The target is a WYL domain-containing protein from Prochlorothrix hollandica, and the sequence shown may be a single domain of it.

Target sequence: MDTLEVELLLQGSLAFRYRSKGNQDLSVVWDEHQPIKRVIRRTHSLFWLFREVRAYGLDCYIGGPSLVRDRFVAETRSLLAQYESTEVEI

Starting binder sequence: SGEMSKDEREMLKEPIRFFKKFASSRNVKNLEILLSALKALRDDPEFSKKFKKEIQKLIKKVEEFLAQQ

Backbone model:
């Protein structure tokens, strides 16, 4: 599997807590204008990347490439749709 | 154990830098974003008591600045 370079935008306390993951984090720098940390991640596995991104919750946004972000959105929509098909209401 | 770790000391530098930058430019929106992040850092049980005390001092400075705006 070829590698991809993915941009992650980190906010909130995650921006301050986040430390480089070593060689796979090609860049970890603060945004010039906002308290947002920009990470360029070289990844060979979208499965592991998305697992990490989900763990960060709303504090992590996939900035690009758009193909990667769109796949994450599609997978998230599929998960949401699975639960919304439940017939039971509280 | 009661001292801030090297990582905590380095981590503390960035919120201070952002406070100085946003205060000098009177960027209220970014100061409010910073304030929210600082409160989350203060409430994180993984950090030492001394680190949390320093974060609380910075929270007060941000709040005092915002009150003047």
């Amino acid at each position: 599997m070829d590698t991809l370079e993915v941009e992650l935008l980190l906010q909130g306390s995650l921006a301050f807590r986040y430390r480089s993951k070593g060689n796979q984090d090609l860049s970890v720098v603060w945004d010039e204008h906002q308290p947002i940390k920009r990470v360029i991640r070289r990844t060979h596995s979208l499965f592991w990347l998305f697992r990490e991104v989900r763990a960060y919750g709303l504090d992590c946004y996939i900035g690009g490439p758009s193909l990667v972000r769109d796949r994450f959105v599609a997978e998230t929509r599929s998960l949401l749709a699975q639960y919304e098909s439940t017939e039971v209401e509280i | 154990s009661g001292e801030m770790s090297k990582d905590e000391r380095e981590m503390l530098k960035e919120p201070i830098r952002f406070f100085k930058k946003f205060a000098s430019s009177r960027n209220v929106k970014n100061l409010e974003i910073l304030l929210s992040a600082l409160k989350a850092l203060r409430d994180d049980p993984e950090f030492s008591k001394k680190f949390k005390k320093e974060i609380q001092k910075l929270i007060k400075k941000v709040e005092e600045f915002l009150a003047q705006q």

All structures and binding outcomes here are predictions from modeled target–binder complexes, not measurements.

The first design introduces L34K into helix 2 of the starting binder and is predicted to weaken binding greatly. Binder L34 rests against target F16, whereas the lysine variant cannot be placed on the target with confidence. A likely reason is that a charged side chain is costly to bury where leucine offers a nonpolar surface to the aromatic ring. The starting binder remains the baseline.

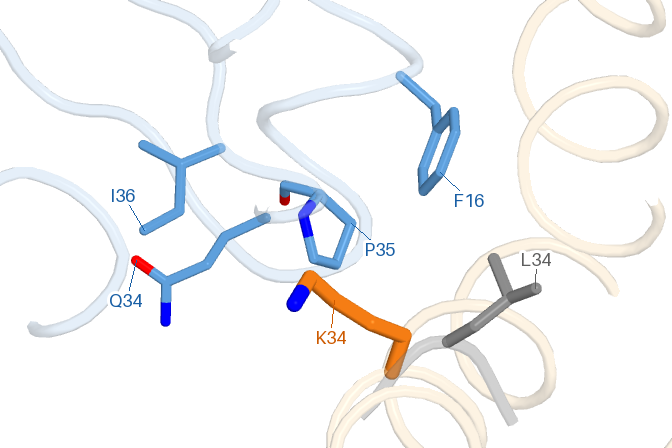
L34K is overlaid on the starting pose near target F16, Q34, P35 and I36, with the old side chain in gray, the new one in orange and target residues in blue. In every panel, a dashed line is a polar contact in that particular model; the discussion ignores those that don't recur across predictions.

Combining R17T in helix 1 with the loop mutation F47Q leaves predicted binding essentially unchanged. Binder R17 only grazes target W30, and threonine makes no lasting contact. Binder F47 lies against target R17, which glutamine scarcely reaches. Neither original contact appears essential, and neither mutation is kept.

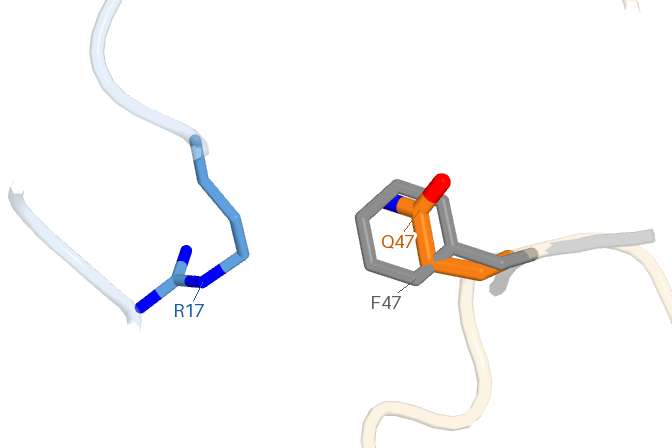
Binder mutation F47Q is shown beside target R17.

For P15A, in helix 1, the predicted effect is positive. Proline and alanine both sit against target F16, so the contact alone does not explain the gain. Proline lacks the backbone amide hydrogen used in helical hydrogen bonding, and alanine may give a more regular helix while remaining small and nonpolar beside the ring. P15A enters the baseline.

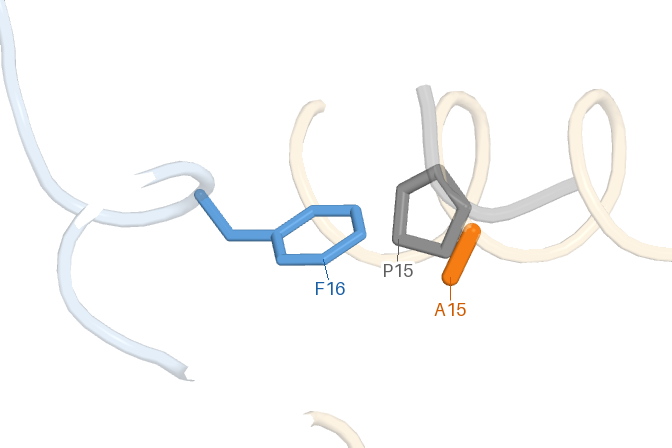
Binder mutation P15A is shown beside target F16.

A design carrying G2E and A15N underperforms the baseline in silico by a wide margin. Binder position 2, in a loop, has no stable contact with either side chain. N15 still meets target F16 as alanine does, but the neighboring binder E14 loses its contact with that ring. Asparagine is more polar than alanine and less suited to a helix, making it the likelier cause, although the mutations are not tested separately. Both are discarded.

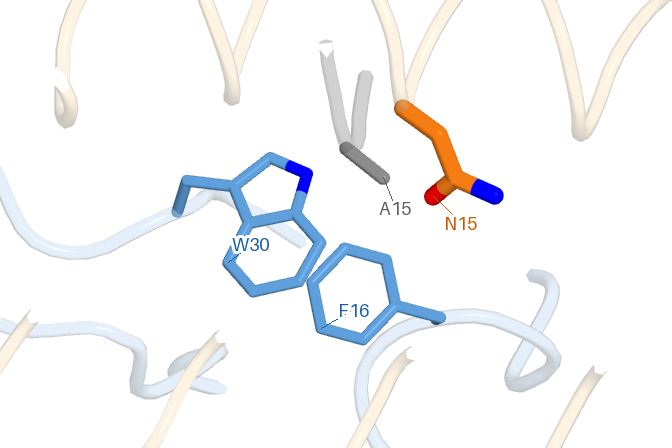
Binder mutation A15N is shown with target F16 and W30.

Together, I16T in helix 1 and I33K in helix 2 are predicted to strengthen binding. Binder position 16 does not engage the target before or after. I33 lies against target P35, and lysine preserves that contact while adding a hydrogen bond to target Q34. Elsewhere, binder N30 gains contact with target P35, and the salt bridge from binder D44 to target R17 is lost. Lysine plausibly suits this target loop because its hydrocarbon stem can cover proline while its amino group reaches a polar partner. A contribution from I16T cannot be excluded, and both mutations join the baseline.

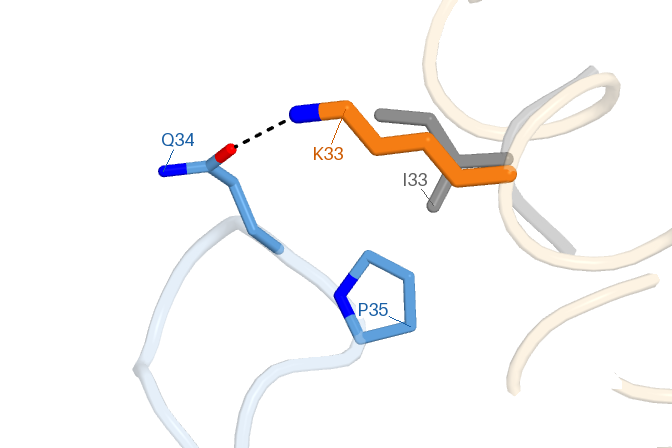
Binder mutation I33K is shown with target Q34 and P35.

The combination of E14L in helix 1 with N30Y and A40L in helix 2 has a strongly negative predicted effect. In the baseline, binder E14 lies against target F16 and W30, binder N30 touches target P35 and hydrogen-bonds to the backbone of H33, and binder A40 just brushes target S13. The variant has no reliable binding pose, so its contacts cannot be compared. Lost polar interactions or crowding by the larger side chains could be responsible, and the baseline is retained.

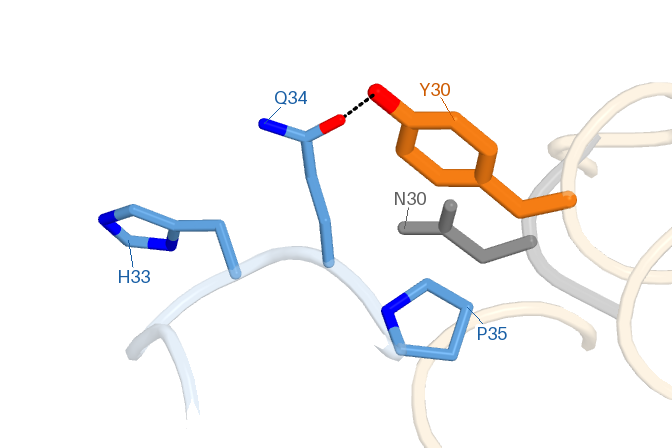
Binder mutation N30Y is shown with target H33, Q34 and P35.

M11I, in helix 1, is about neutral in silico. Methionine spans target F16 and R17, while the shorter, branched isoleucine reaches only F16. This suggests that a nonpolar contact with the ring is sufficient at this position. The baseline keeps M11.

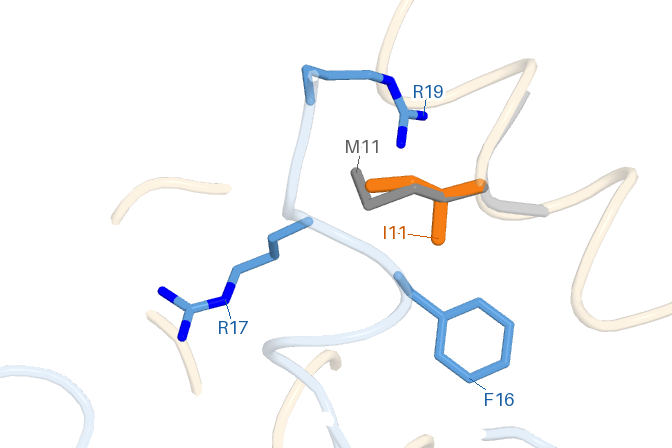
Binder mutation M11I is shown with target F16, R17 and R19.

With K53R in helix 3, predicted binding stays about the same. Neither side chain makes a persistent contact with the target, and the exchange preserves the positive charge, which is consistent with the lack of effect. The mutation is not carried forward.

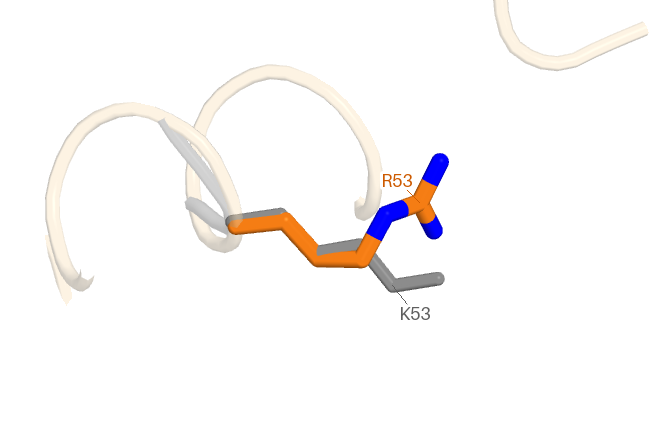
Binder mutation K53R is shown with no target residue close enough to draw.

A design combining R17D, F22Y and Q69N performs on a par with the baseline in silico. Binder positions 17, in helix 1, and 69, at the C terminus, form no stable target contacts in either version. At position 22 in helix 1, tyrosine meets target P35 just as phenylalanine does. The retained ring appears to do the same job, with no evident benefit from the hydroxyl, and none of the mutations is adopted.

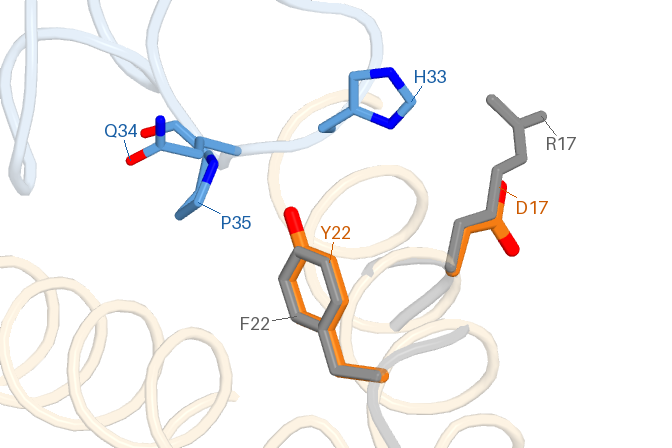
Binder mutations F22Y and R17D are shown with target H33, Q34 and P35.

E14L, F22I and N30D are jointly predicted to weaken binding substantially. Binder L14 keeps glutamate's contact with target W30 but not with F16. I22 only skims target H33 and P35, where phenylalanine sits against P35. D30 touches and hydrogen-bonds to target Q34, replacing asparagine's contacts with P35 and the H33 backbone.

The changes extend to unmutated residues. Binder F18 leaves target F16 and gains H33 and Q34, binder L34 gains target P35, binder M11 loses target R17, and binder K33 loses its hydrogen bond to target Q34. The pattern suggests that helix 1 shifts away from target F16 toward the loop, although no single mutation can be blamed. The design is set aside.

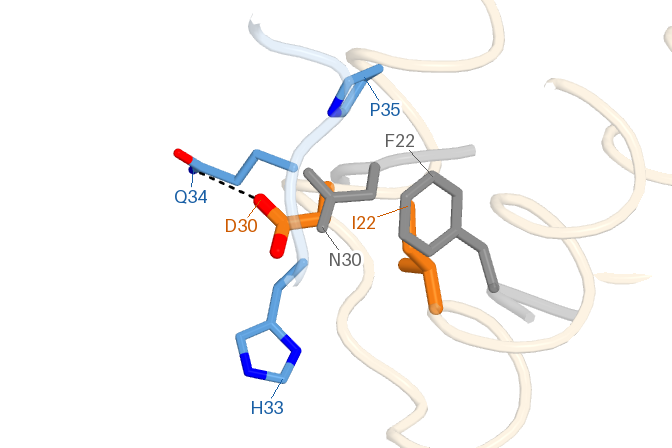
Binder mutations N30D and F22I are shown with target H33, Q34 and P35.

Pairing K6A in helix 1 with R26K in a loop has no appreciable predicted effect. Neither binder position holds a contact with the target before or after mutation, so these side chains seem to matter little to the interface. The baseline is unchanged.

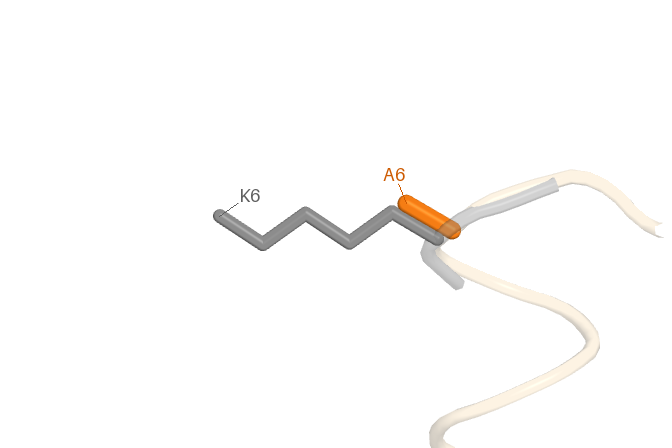
Binder mutation K6A is shown with no target residue within drawing range.

K21R, in helix 1, roughly matches the baseline in silico. Lysine donates a hydrogen bond to the backbone of target E32, whereas arginine makes only glancing contact with that residue. The bond may contribute little, or the conserved charge may compensate for its loss near the acidic E32. K21 stays in place.

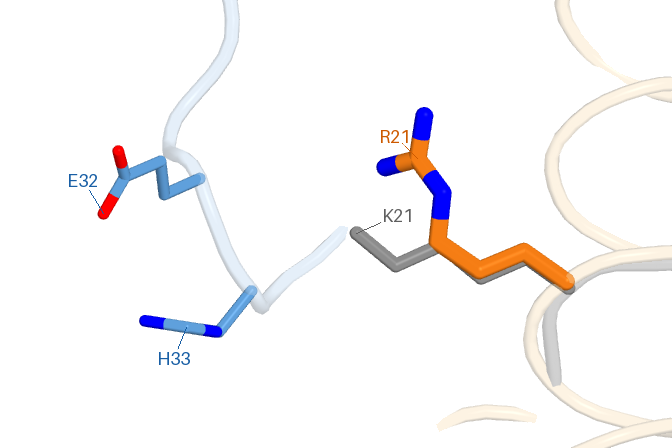
Binder mutation K21R is shown with target E32 and H33.

The design with K13R in helix 1, N27D in the following loop and L31A in helix 2 outperforms the baseline in silico. None of these positions contacts the target consistently, with either the old or the new side chain. Elsewhere, binder F18 gains contact with target Q34, while binder N30 loses its hydrogen bond to the backbone of target H33. These contacts do not clearly explain the gain, which may arise indirectly from how the binder's helices settle. All three mutations pass into the baseline as a group.

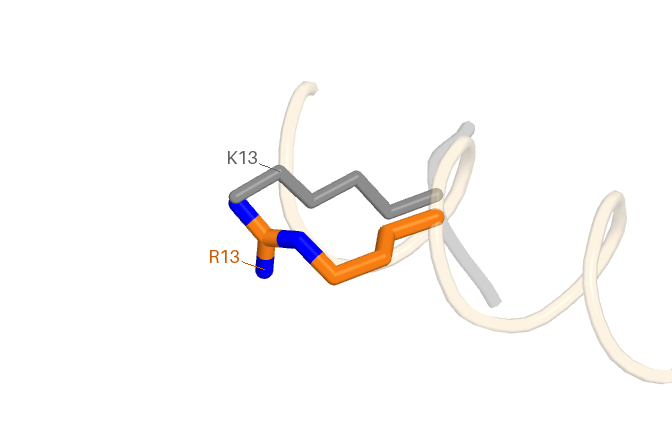
Binder mutation K13R is shown with no target residue near enough to include.

When K21H, F22L and L34Y are combined, the predicted effect is strongly negative. Binder H21 and L22 both disengage, giving up the hydrogen bond to the target E32 backbone and the contact with target P35, respectively. Y34 still meets target F16 as leucine does, but binder K33 no longer hydrogen-bonds to target Q34. The modeled grip on the target loop therefore loosens, perhaps through the shorter side chains in helix 1, the bulkier tyrosine in helix 2, or both. The mutations are dropped.

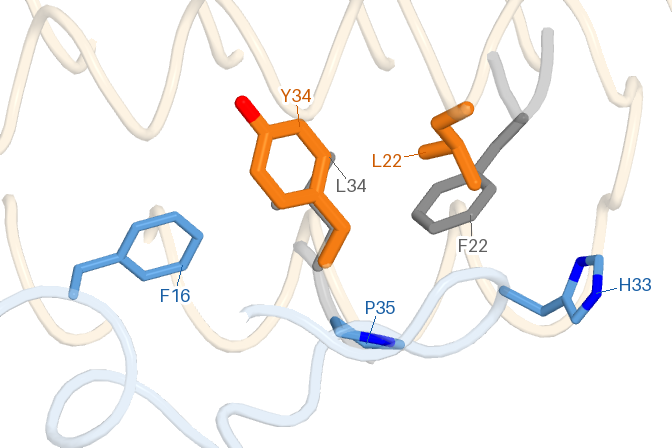
Binder mutations L34Y and F22L are shown with target F16, H33 and P35.

Introducing D7K, E14D and L34F is predicted to weaken binding sharply. Binder D7, in helix 1, forms a salt bridge with target R19, whereas lysine places a positive charge against target R17 and R19. D14 retains glutamate's contacts with target F16 and W30, including a hydrogen bond to W30, and F34 remains against F16. However, binder A15 loses target F16, and binder K33 loses its hydrogen bond to target Q34. Charge repulsion is a plausible cause, as is displacement by the larger residue at position 34, and the shorter aspartate may also play a part. The baseline stands.

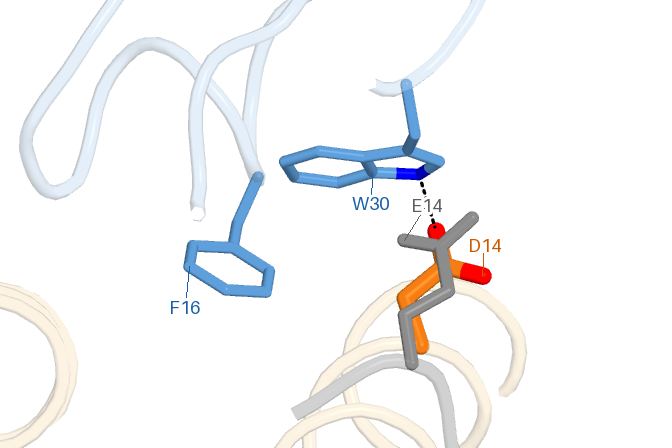
Binder mutation E14D is shown with target F16 and W30.

A15L with F18N, both in helix 1, underperforms in silico. Leucine maintains alanine's contact with target F16. Binder F18 bridges target F16, W30, Q34 and P35, but asparagine reaches only F16, and binder L41 also loses contact with that ring. New interactions form at target R19: a backbone hydrogen bond involving binder D7, a contact with E10 and a salt bridge with E14. These apparently fail to offset the loss of the broad aromatic surface, possible crowding by L15, or both. Neither mutation is retained.

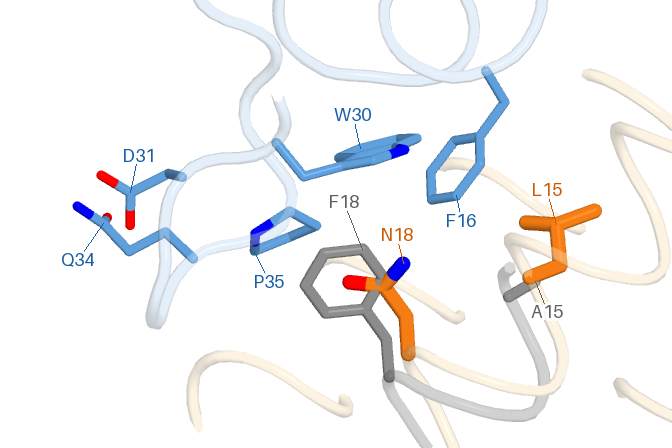
Binder mutations F18N and A15L are shown with target F16, W30, D31, Q34 and P35.

For K21H and F22L combined with A37N in helix 2, the predicted effect is large and negative. Here H21 preserves lysine's hydrogen bond to the target E32 backbone, while L22 loses target P35 and only grazes H33. N37 keeps alanine's contacts with target G12 and F16 and adds hydrogen bonds to the backbones of G12 and P35. Binder D44 and E46 gain salt bridges to target R17, yet binder E14 and F18 both lose target F16. The larger residue at position 37 may wedge helix 1 away from that ring, although F22L is also a candidate, since both designs containing it fare poorly. These mutations are not kept.

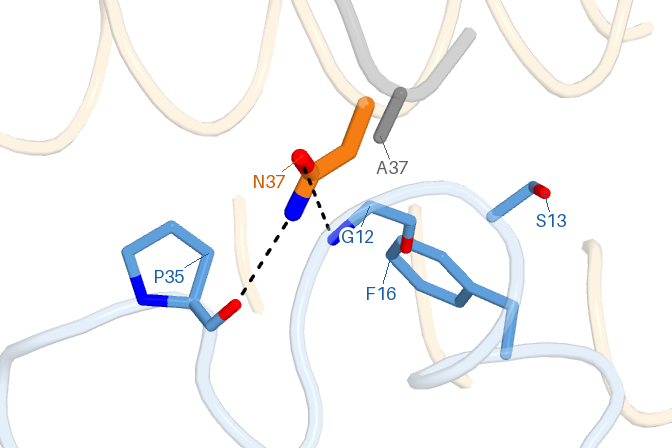
Binder mutation A37N is shown with target G12, S13, F16 and P35.

The best design overall carries K13R, P15A, I16T, N27D, L31A and I33K. It far outperforms the starting binder in silico, and its interface is modeled with confidence.

Final binder sequence: SGEMSKDEREMLREATRFFKKFASSRDVKNAEKLLSALKALRDDPEFSKKFKKEIQKLIKKVEEFLAQQ

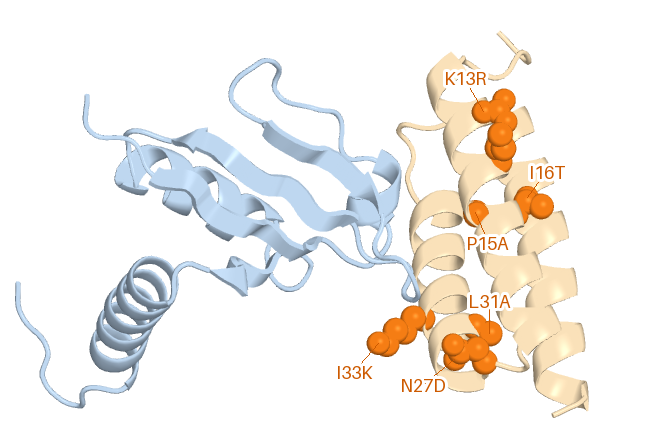
The final complex is shown with the target in pale blue, the binder in pale orange and the side chains that differ from the start as orange spheres.

The predictions favor a binder that closely surrounds target F16, using M11, E14, A15 and F18 from helix 1 and L34, A37 and L41 from helix 2. The preferred pattern is alanine at positions 15 and 37, leucine at 34, methionine or isoleucine at 11, and an aromatic ring at 18 that also reaches target W30, Q34 and P35. Around this core, the favored binder has an acidic residue at 7 facing target R19, glutamate at 14 hydrogen-bonding to target W30, phenylalanine or tyrosine at 22 against target P35, and lysine at 33 reaching target Q34. Among these positions, only 11, 15 and 34 are probed by single mutations, so the other preferences are less certain.

The predictions disfavor lysine at binder position 34 and proline at 15. More tentatively, they argue against aromatic residues at 34, larger side chains at 15 or 37, leucine at 14, a positive charge at 7, and removal of the ring at 18 or 22. They also favor preserving the fit around target F16 over adding hydrogen bonds or salt bridges at its expense.